Student: The target is phosphoribosyl-ATP pyrophosphohydrolase: MTDPKTLTSVAEFHKTFQHPILDQPTIPAEKRCELRVSLIAEELKELEEAIQNKDLVEIADALCDIQYVLSGAVLEFGLKDKFNALFEEVQRSNMSKACKSVKEAEETMKYYKEEKGVDSYYKEVDGLFLVFREGDNKTLKSIYYSPADLKSIIEQ

The starting minibinder is: QSVVTDLVNEYGMYADVTLERMRRVARKLAAGAGENEPNLRAKYARLEPRRAELLRLHDAAVRELAAQ

Backbone model:
Amino acid sequence: MTDPKTLTSVAEFHKTFQHPILDQPTIPAEKRCELRVSLIAEELKELEEAIQNKDLVEIADALCDIQYVLSGAVLEFGLKDKFNALFEEVQRSNMSKACKSVKEAEETMKYYKEEKGVDSYYKEVDGLFLVFREGDNKTLKSIYYSPADLKSIIEQ
Amino acid sequence: QSVVTDLVNEYGMYADVTLERMRRVARKLAAGAGENEPNLRAKYARLEPRRAELLRLHDAAVRELAAQ
Repeated sequence: MTDPKTLTSVAEFHKTFQHPILDQPTIPAEKRCELRVSLIAEELKELEEAIQNKDLVEIADALCDIQYVLSGAVLEFGLKDKFNALFEEVQRSNMSKACKSVKEAEETMKYYKEEKGVDSYYKEVDGLFLVFREGDNKTLKSIYYSPADLKSIIEQ
Repeated sequence: QSVVTDLVNEYGMYADVTLERMRRVARKLAAGAGENEPNLRAKYARLEPRRAELLRLHDAAVRELAAQ
């Protein structure tokens, strides 16, 4: 599995400038954690300001900087070798909110009707089936949704 | 490398990054910012205390390192 450039490039920077890269999942010292949070928060503020100024170049810069300091946190929490797998598991879980078949959609609609008193309908979207609450069209989660299991990945 | 050594390095670097951002904002103001002038002035005012805080944290980390 090839690590993403957004992680490997930042690792190169940390190595060059002697910033921390940890090899194993770790919660570092409190002041390190405080620094990592502060860096992410600062770049979020930069994005807000770029949006206020309607400055697309500054928006792009802020988005890159958010990714840069986020990757730095991944390295400092010792997650560099696991982060692809962690993100893919989050993606799997998020996509499991959609039903994979008409049967799943109908079971989901039946659950909401019988257990919650909610009327619903489904639509097919690119081979998946989204269930919607009648009235306001809120998307309803498949009863086959499964949450991400990140613990097993961290512990491998 | 100790936690304190790492903090000295990074507080210093991010204080310099903050100063560079302040200078960029100042250049935009000097060149004429039009409708963005109030936002850019507010950004400069936000960056000043952030740089000052990073410098204070840097100085505290340097003092802690020297006491070891």

What is the site like?

Tutor: It is mostly helical. An acidic stretch, including target Glu42, Glu46 and Glu58, faces arginines and lysines on the binder's two helices. Target Phe13, His19, Leu35 and Leu39 offer packing surfaces. All structures and outcomes here are computed, not measured.

Student: What about arginine in place of binder Lys43, leucine in place of Glu48 and tyrosine in place of His58?

Tutor: Of these second-helix residues, only Lys43 holds the target, pairing with Glu46 and resting against Glu49. The variant scores far below its parent, the best design so far. Arg43 pairs with both glutamates, but binder Arg21 loses target Glu46, perhaps through competition.

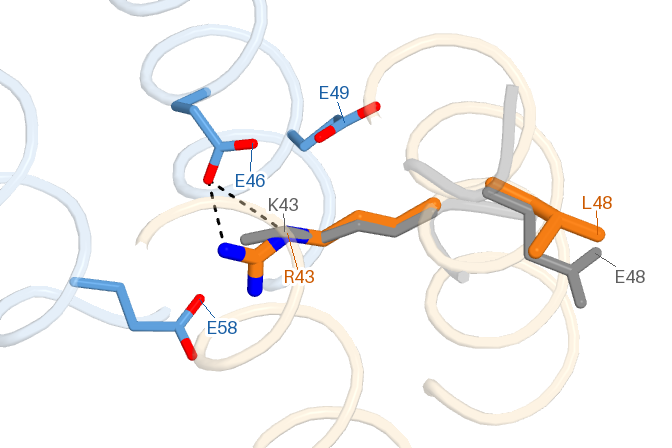
Arginine in place of Lys43 and leucine in place of Glu48 (old gray, new orange), with target Glu46, Glu49 and Glu58 (blue). Each close-up shows one of several predicted models, with close polar atoms joined by dashes; the discussion ignores those that don't recur across predictions.

Student: And aspartate in place of Glu64, which grazes target Lys31?

Tutor: Predicted affinity hardly changes, so the parent stays. The shorter acid loses an apparently unimportant contact.

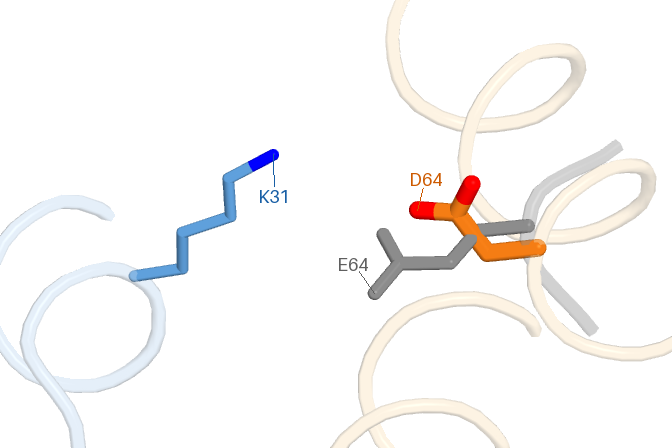
Aspartate in place of Glu64, with target Lys31.

Student: Serine in place of Glu10, in the first helix?

Tutor: Glu10 lies against target His19 and Leu35 and pairs with Arg32 and Arg36, but sits near acidic Glu76. The edit is expected to enhance affinity and is carried forward. Ser10 and the backbone of binder Asp6 hydrogen-bond to target Arg32. Relief of charge repulsion may outweigh the lost salt bridges.

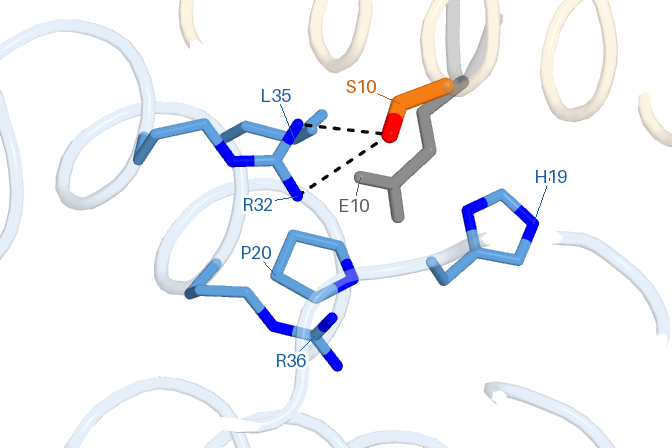
Serine in place of Glu10, with target His19, Arg32, Leu35 and Arg36.

Student: Leucine in place of both Val3 and Asp6, with glutamine in place of Arg24?

Tutor: Val3 touches target Ala29, Asp6 meets Pro20 and Arg32, and Arg24 pairs with Glu58. This scores far below the parent. Leu6 lies along the target's His19 loop, but Leu3 and Gln24 make no lasting contact. The combined losses probably outweigh the new packing.

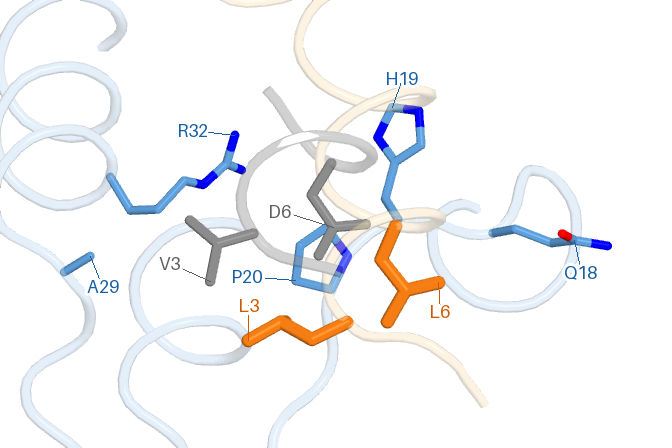
Leucine in place of Asp6 and Val3, with target His19, Pro20, Ala29 and Arg32.

Student: Tryptophan in place of Tyr14, leucine in place of Lys43 and methionine in place of Arg46?

Tutor: Tyr14 rests on target Leu39, Lys43 pairs with Glu46, and Arg46 bridges Glu42, Glu46 and Glu49. These edits are expected to reduce affinity sharply. No reliable pose emerges, though removing two positive charges opposite acids is a plausible cause.

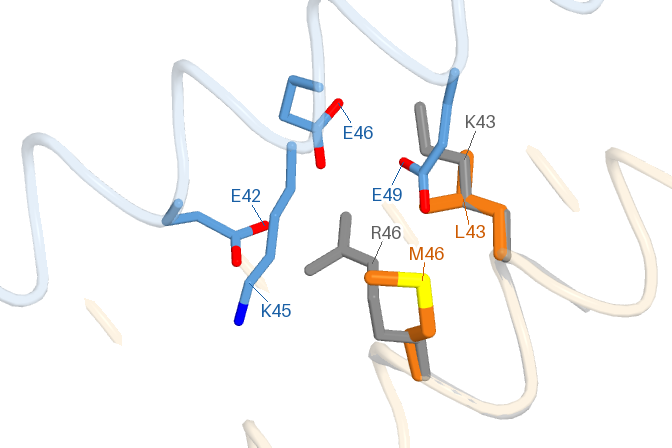
Methionine in place of Arg46 and leucine in place of Lys43, overlaid on the parent's pose, with target Glu42, Glu46 and Glu49.

Student: Asparagine in place of Leu7, tyrosine in place of Arg21 and lysine in place of Arg50?

Tutor: Leu7 lies against target Lys31 and Arg32; Arg21 pairs with Glu42, Glu43, Glu46 and Asp65; Arg50 meets Ser38 and Glu42. The variant scores far below the parent. Asn7 hydrogen-bonds to target Arg32, and Lys50 keeps Glu42. Tyr21 reaches Glu42 and Glu43 but cannot offset their charge, which may contribute.

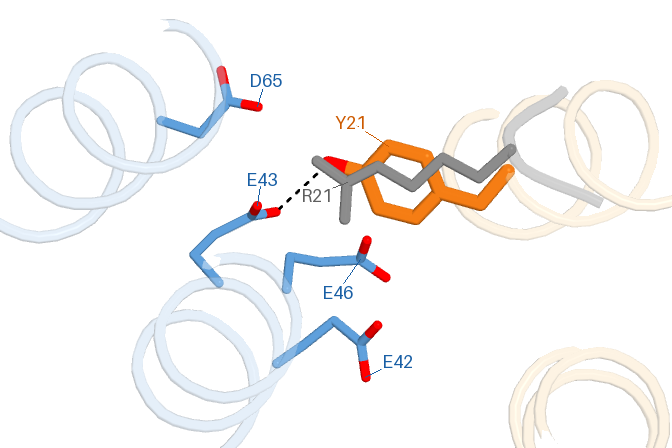
Tyrosine in place of Arg21, with target Glu42, Glu43, Glu46 and Asp65.

Student: What of phenylalanine in place of Leu40, which just brushes target Asn53?

Tutor: It scores about level and is not kept. The ring settles against Asn53, but covering a polar side chain presumably gains little.

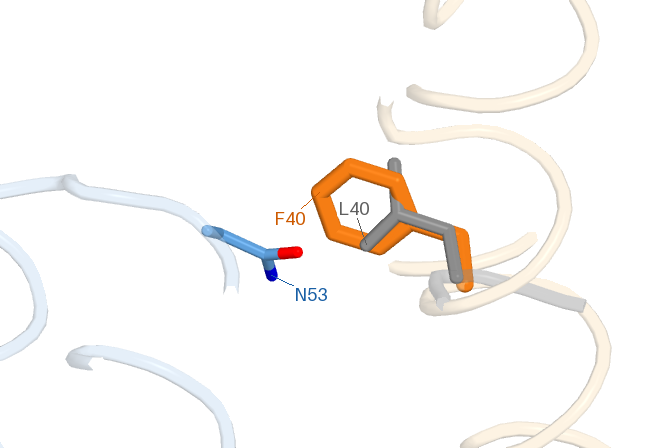
Phenylalanine in place of Leu40, with target Asn53.

Student: Glutamine in place of Arg24, isoleucine in place of Lys43 and glutamate in place of Arg50?

Tutor: The originals pair with target Glu58, Glu46 and Glu42, respectively. The variant scores far below the parent, and its placement is uncertain. Removing two positive charges and reversing another likely suits this acidic surface poorly.

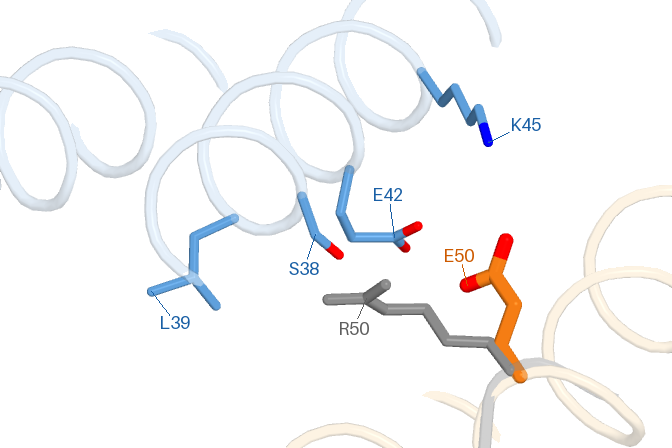
Glutamate in place of Arg50, overlaid on the parent's pose, with target Ser38 and Glu42.

Student: Valine in place of Tyr11, which leans on target Leu35?

Tutor: That alone is expected to reduce affinity greatly. Valine still touches Leu35, but binder Asn9 loses its hydrogen bonds to the backbone of target Phe17 and Gln18. The larger ring may help seat the first helix.

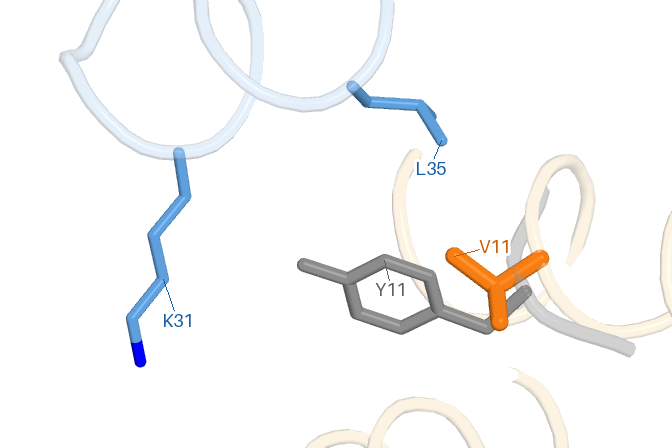
Valine in place of Tyr11, with target Lys31 and Leu35.

Student: Serine in place of Thr5, phenylalanine in place of Met13 and glycine in place of Asp16?

Tutor: Only Met13 has steady contacts, with target Phe13 and His19. This variant scores above the parent and replaces it. The new ring keeps both partners and adds target Phe17. Aromatic packing is a likely reason, although the three edits are not separated.

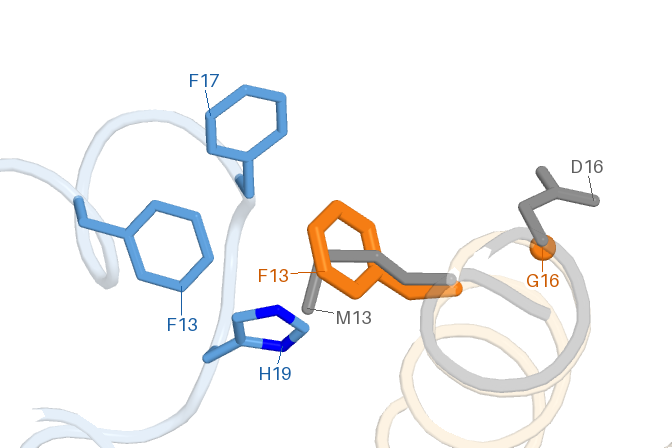
Phenylalanine in place of Met13 and glycine in place of Asp16, with target Phe13, Phe17 and His19.

Student: Histidine in place of Arg24, the partner of target Glu58?

Tutor: Expected affinity is much the same, and arginine stays. Histidine hydrogen-bonds to Glu58, which seems to serve as well as the salt bridge.

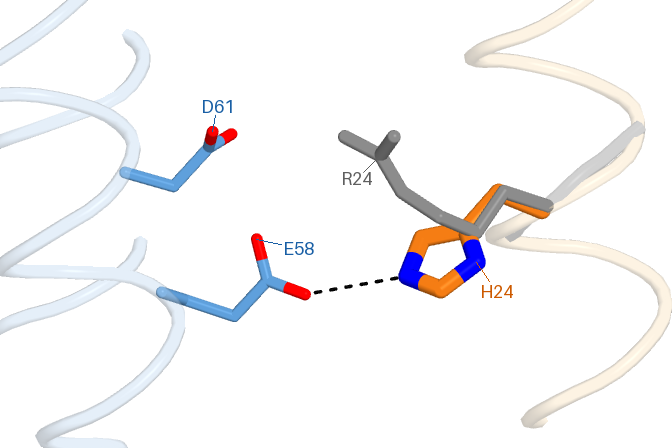
Histidine in place of Arg24, with target Glu58 and Asp61.

Student: Phenylalanine in place of Leu7, methionine in place of Leu40 and lysine in place of Arg50?

Tutor: Leu7 touches target Lys31 and Arg32, Leu40 skims Asn53, and Arg50 pairs with Glu42. The result scores far below the parent. Those contacts all persist, so they do not explain the drop, though elsewhere binder Arg21 loses target Glu46 and binder Asn9 loses target Phe17.

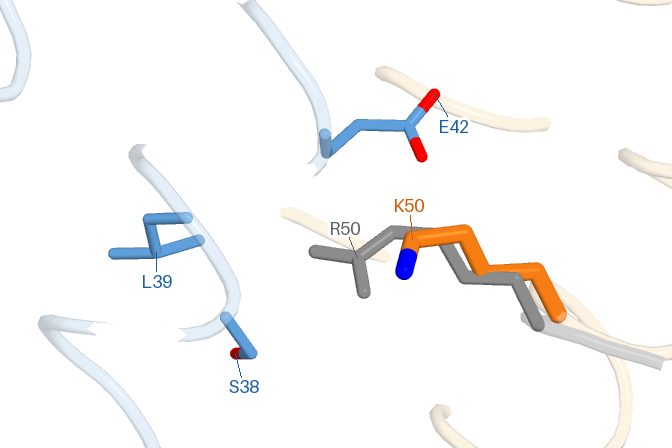
Lysine in place of Arg50, with target Ser38, Leu39 and Glu42.

Student: Valine in place of Ser10, which hydrogen-bonds to target Arg32?

Tutor: This is expected to reduce affinity substantially. Valine gives up that bond and sits against target His19 and Leu35, as glutamate does in the starting design. Together, the variants suggest this spot favors something small, polar and uncharged.

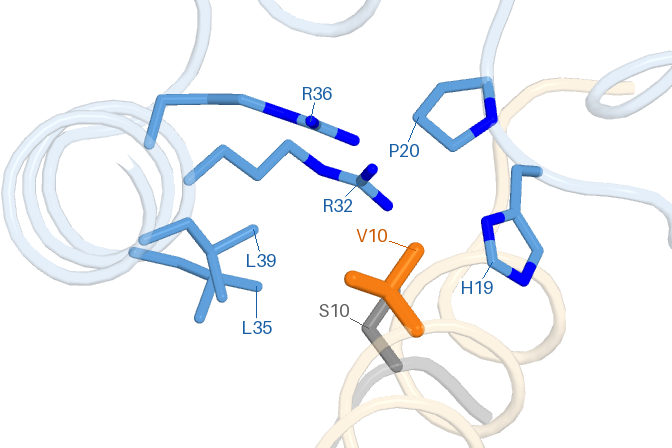
Valine in place of Ser10, with target His19, Arg32 and Leu35.

Student: Leucine in place of Asn36, which touches target Asn53 and hydrogen-bonds to its backbone?

Tutor: The two score about alike, so the parent stands. Leucine retains only the packing, suggesting the hydrogen bond is dispensable.

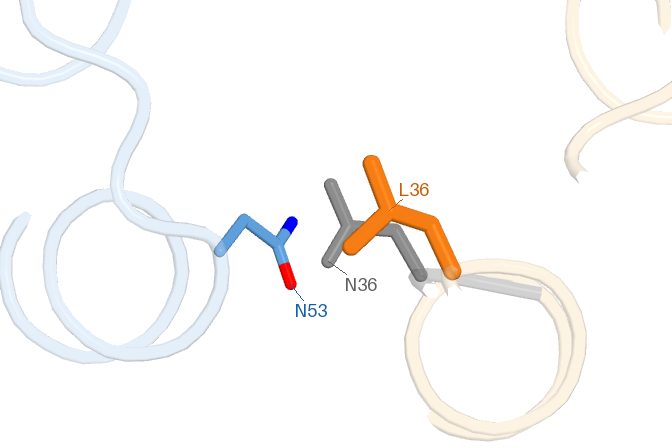
Leucine in place of Asn36, with target Asn53.

Student: Glutamate in place of Asp6, histidine in place of Tyr11 and tyrosine in place of Lys43?

Tutor: Asp6 meets target Pro20 and Arg32, Tyr11 meets Leu35, and Lys43 meets Glu46 and Glu49. The combination scores far below the parent, with no dependable pose to inspect. Losing either Tyr11 or the lysine's charge could contribute.

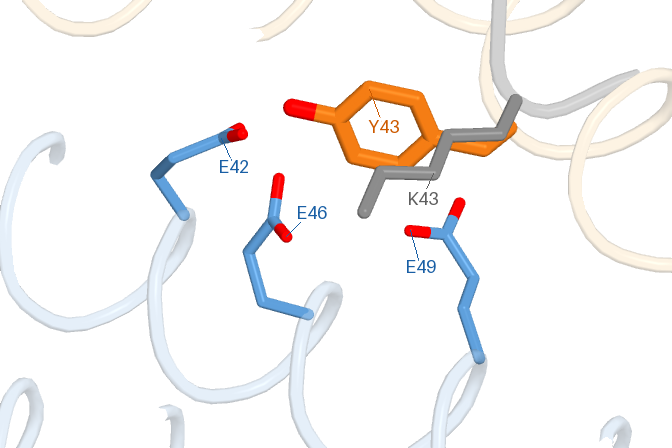
Tyrosine in place of Lys43, overlaid on the parent's pose, with target Glu42, Glu46 and Glu49.

Student: Leucine in place of binder Phe13, arginine in place of Lys43 and histidine in place of Arg46?

Tutor: The phenylalanine sits in the target's aromatic patch, and the other two pair with its glutamates. The edits are expected to reduce affinity markedly. Leu13 misses target Phe17, and although Arg43 gains a salt bridge to Glu42, His46 forms none. Both lost packing and lost charge may matter.

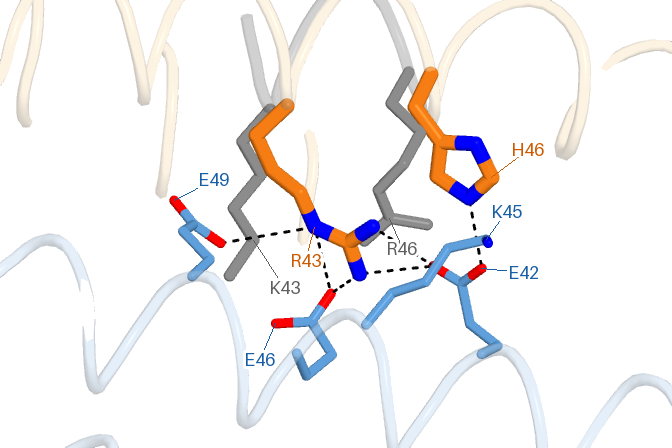
Histidine in place of Arg46 and arginine in place of Lys43, with target Glu42, Lys45, Glu46 and Glu49.

Student: Alanine in place of Tyr14, which rests on target Leu39?

Tutor: It scores roughly even with the parent and is not adopted. Alanine scarcely reaches Leu39, while binder Arg50 gains a hydrogen bond to target Ser38. This ring appears optional.

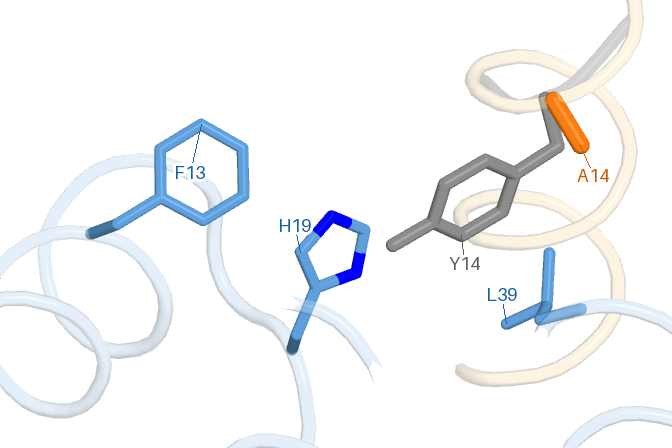
Alanine in place of Tyr14, with target Phe13, His19 and Leu39.

Student: Which design is best overall?

Tutor: The one carrying Ser5, Ser10, Phe13 and Gly16, which scores far above the start: QSVVSDLVNSYGFYAGVTLERMRRVARKLAAGAGENEPNLRAKYARLEPRRAELLRLHDAAVRELAAQ

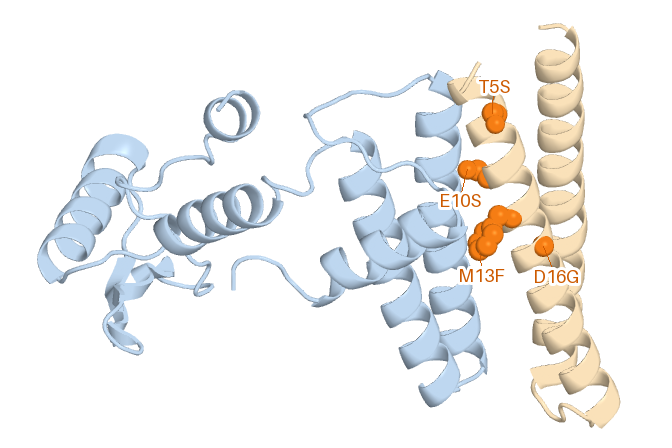
The final complex, with the target pale blue, the binder pale orange and changed side chains as orange spheres.

Student: So what does this target want?

Tutor: The predictions favor positive side chains at binder positions 21, 43, 46 and 50, facing the target's acids, though that evidence comes from combined edits. On the first helix they favor a small polar residue at 10, tyrosine at 11, and probably leucine at 7 and phenylalanine at 13. Positions 14, 24, 36, 40 and 64 tolerate the single edits tried. The predictions disfavor valine at 10 or 11 and stripping positive charge from opposite target Glu42 and Glu46. Even swaps between lysine and arginine there appear only in variants that score far lower.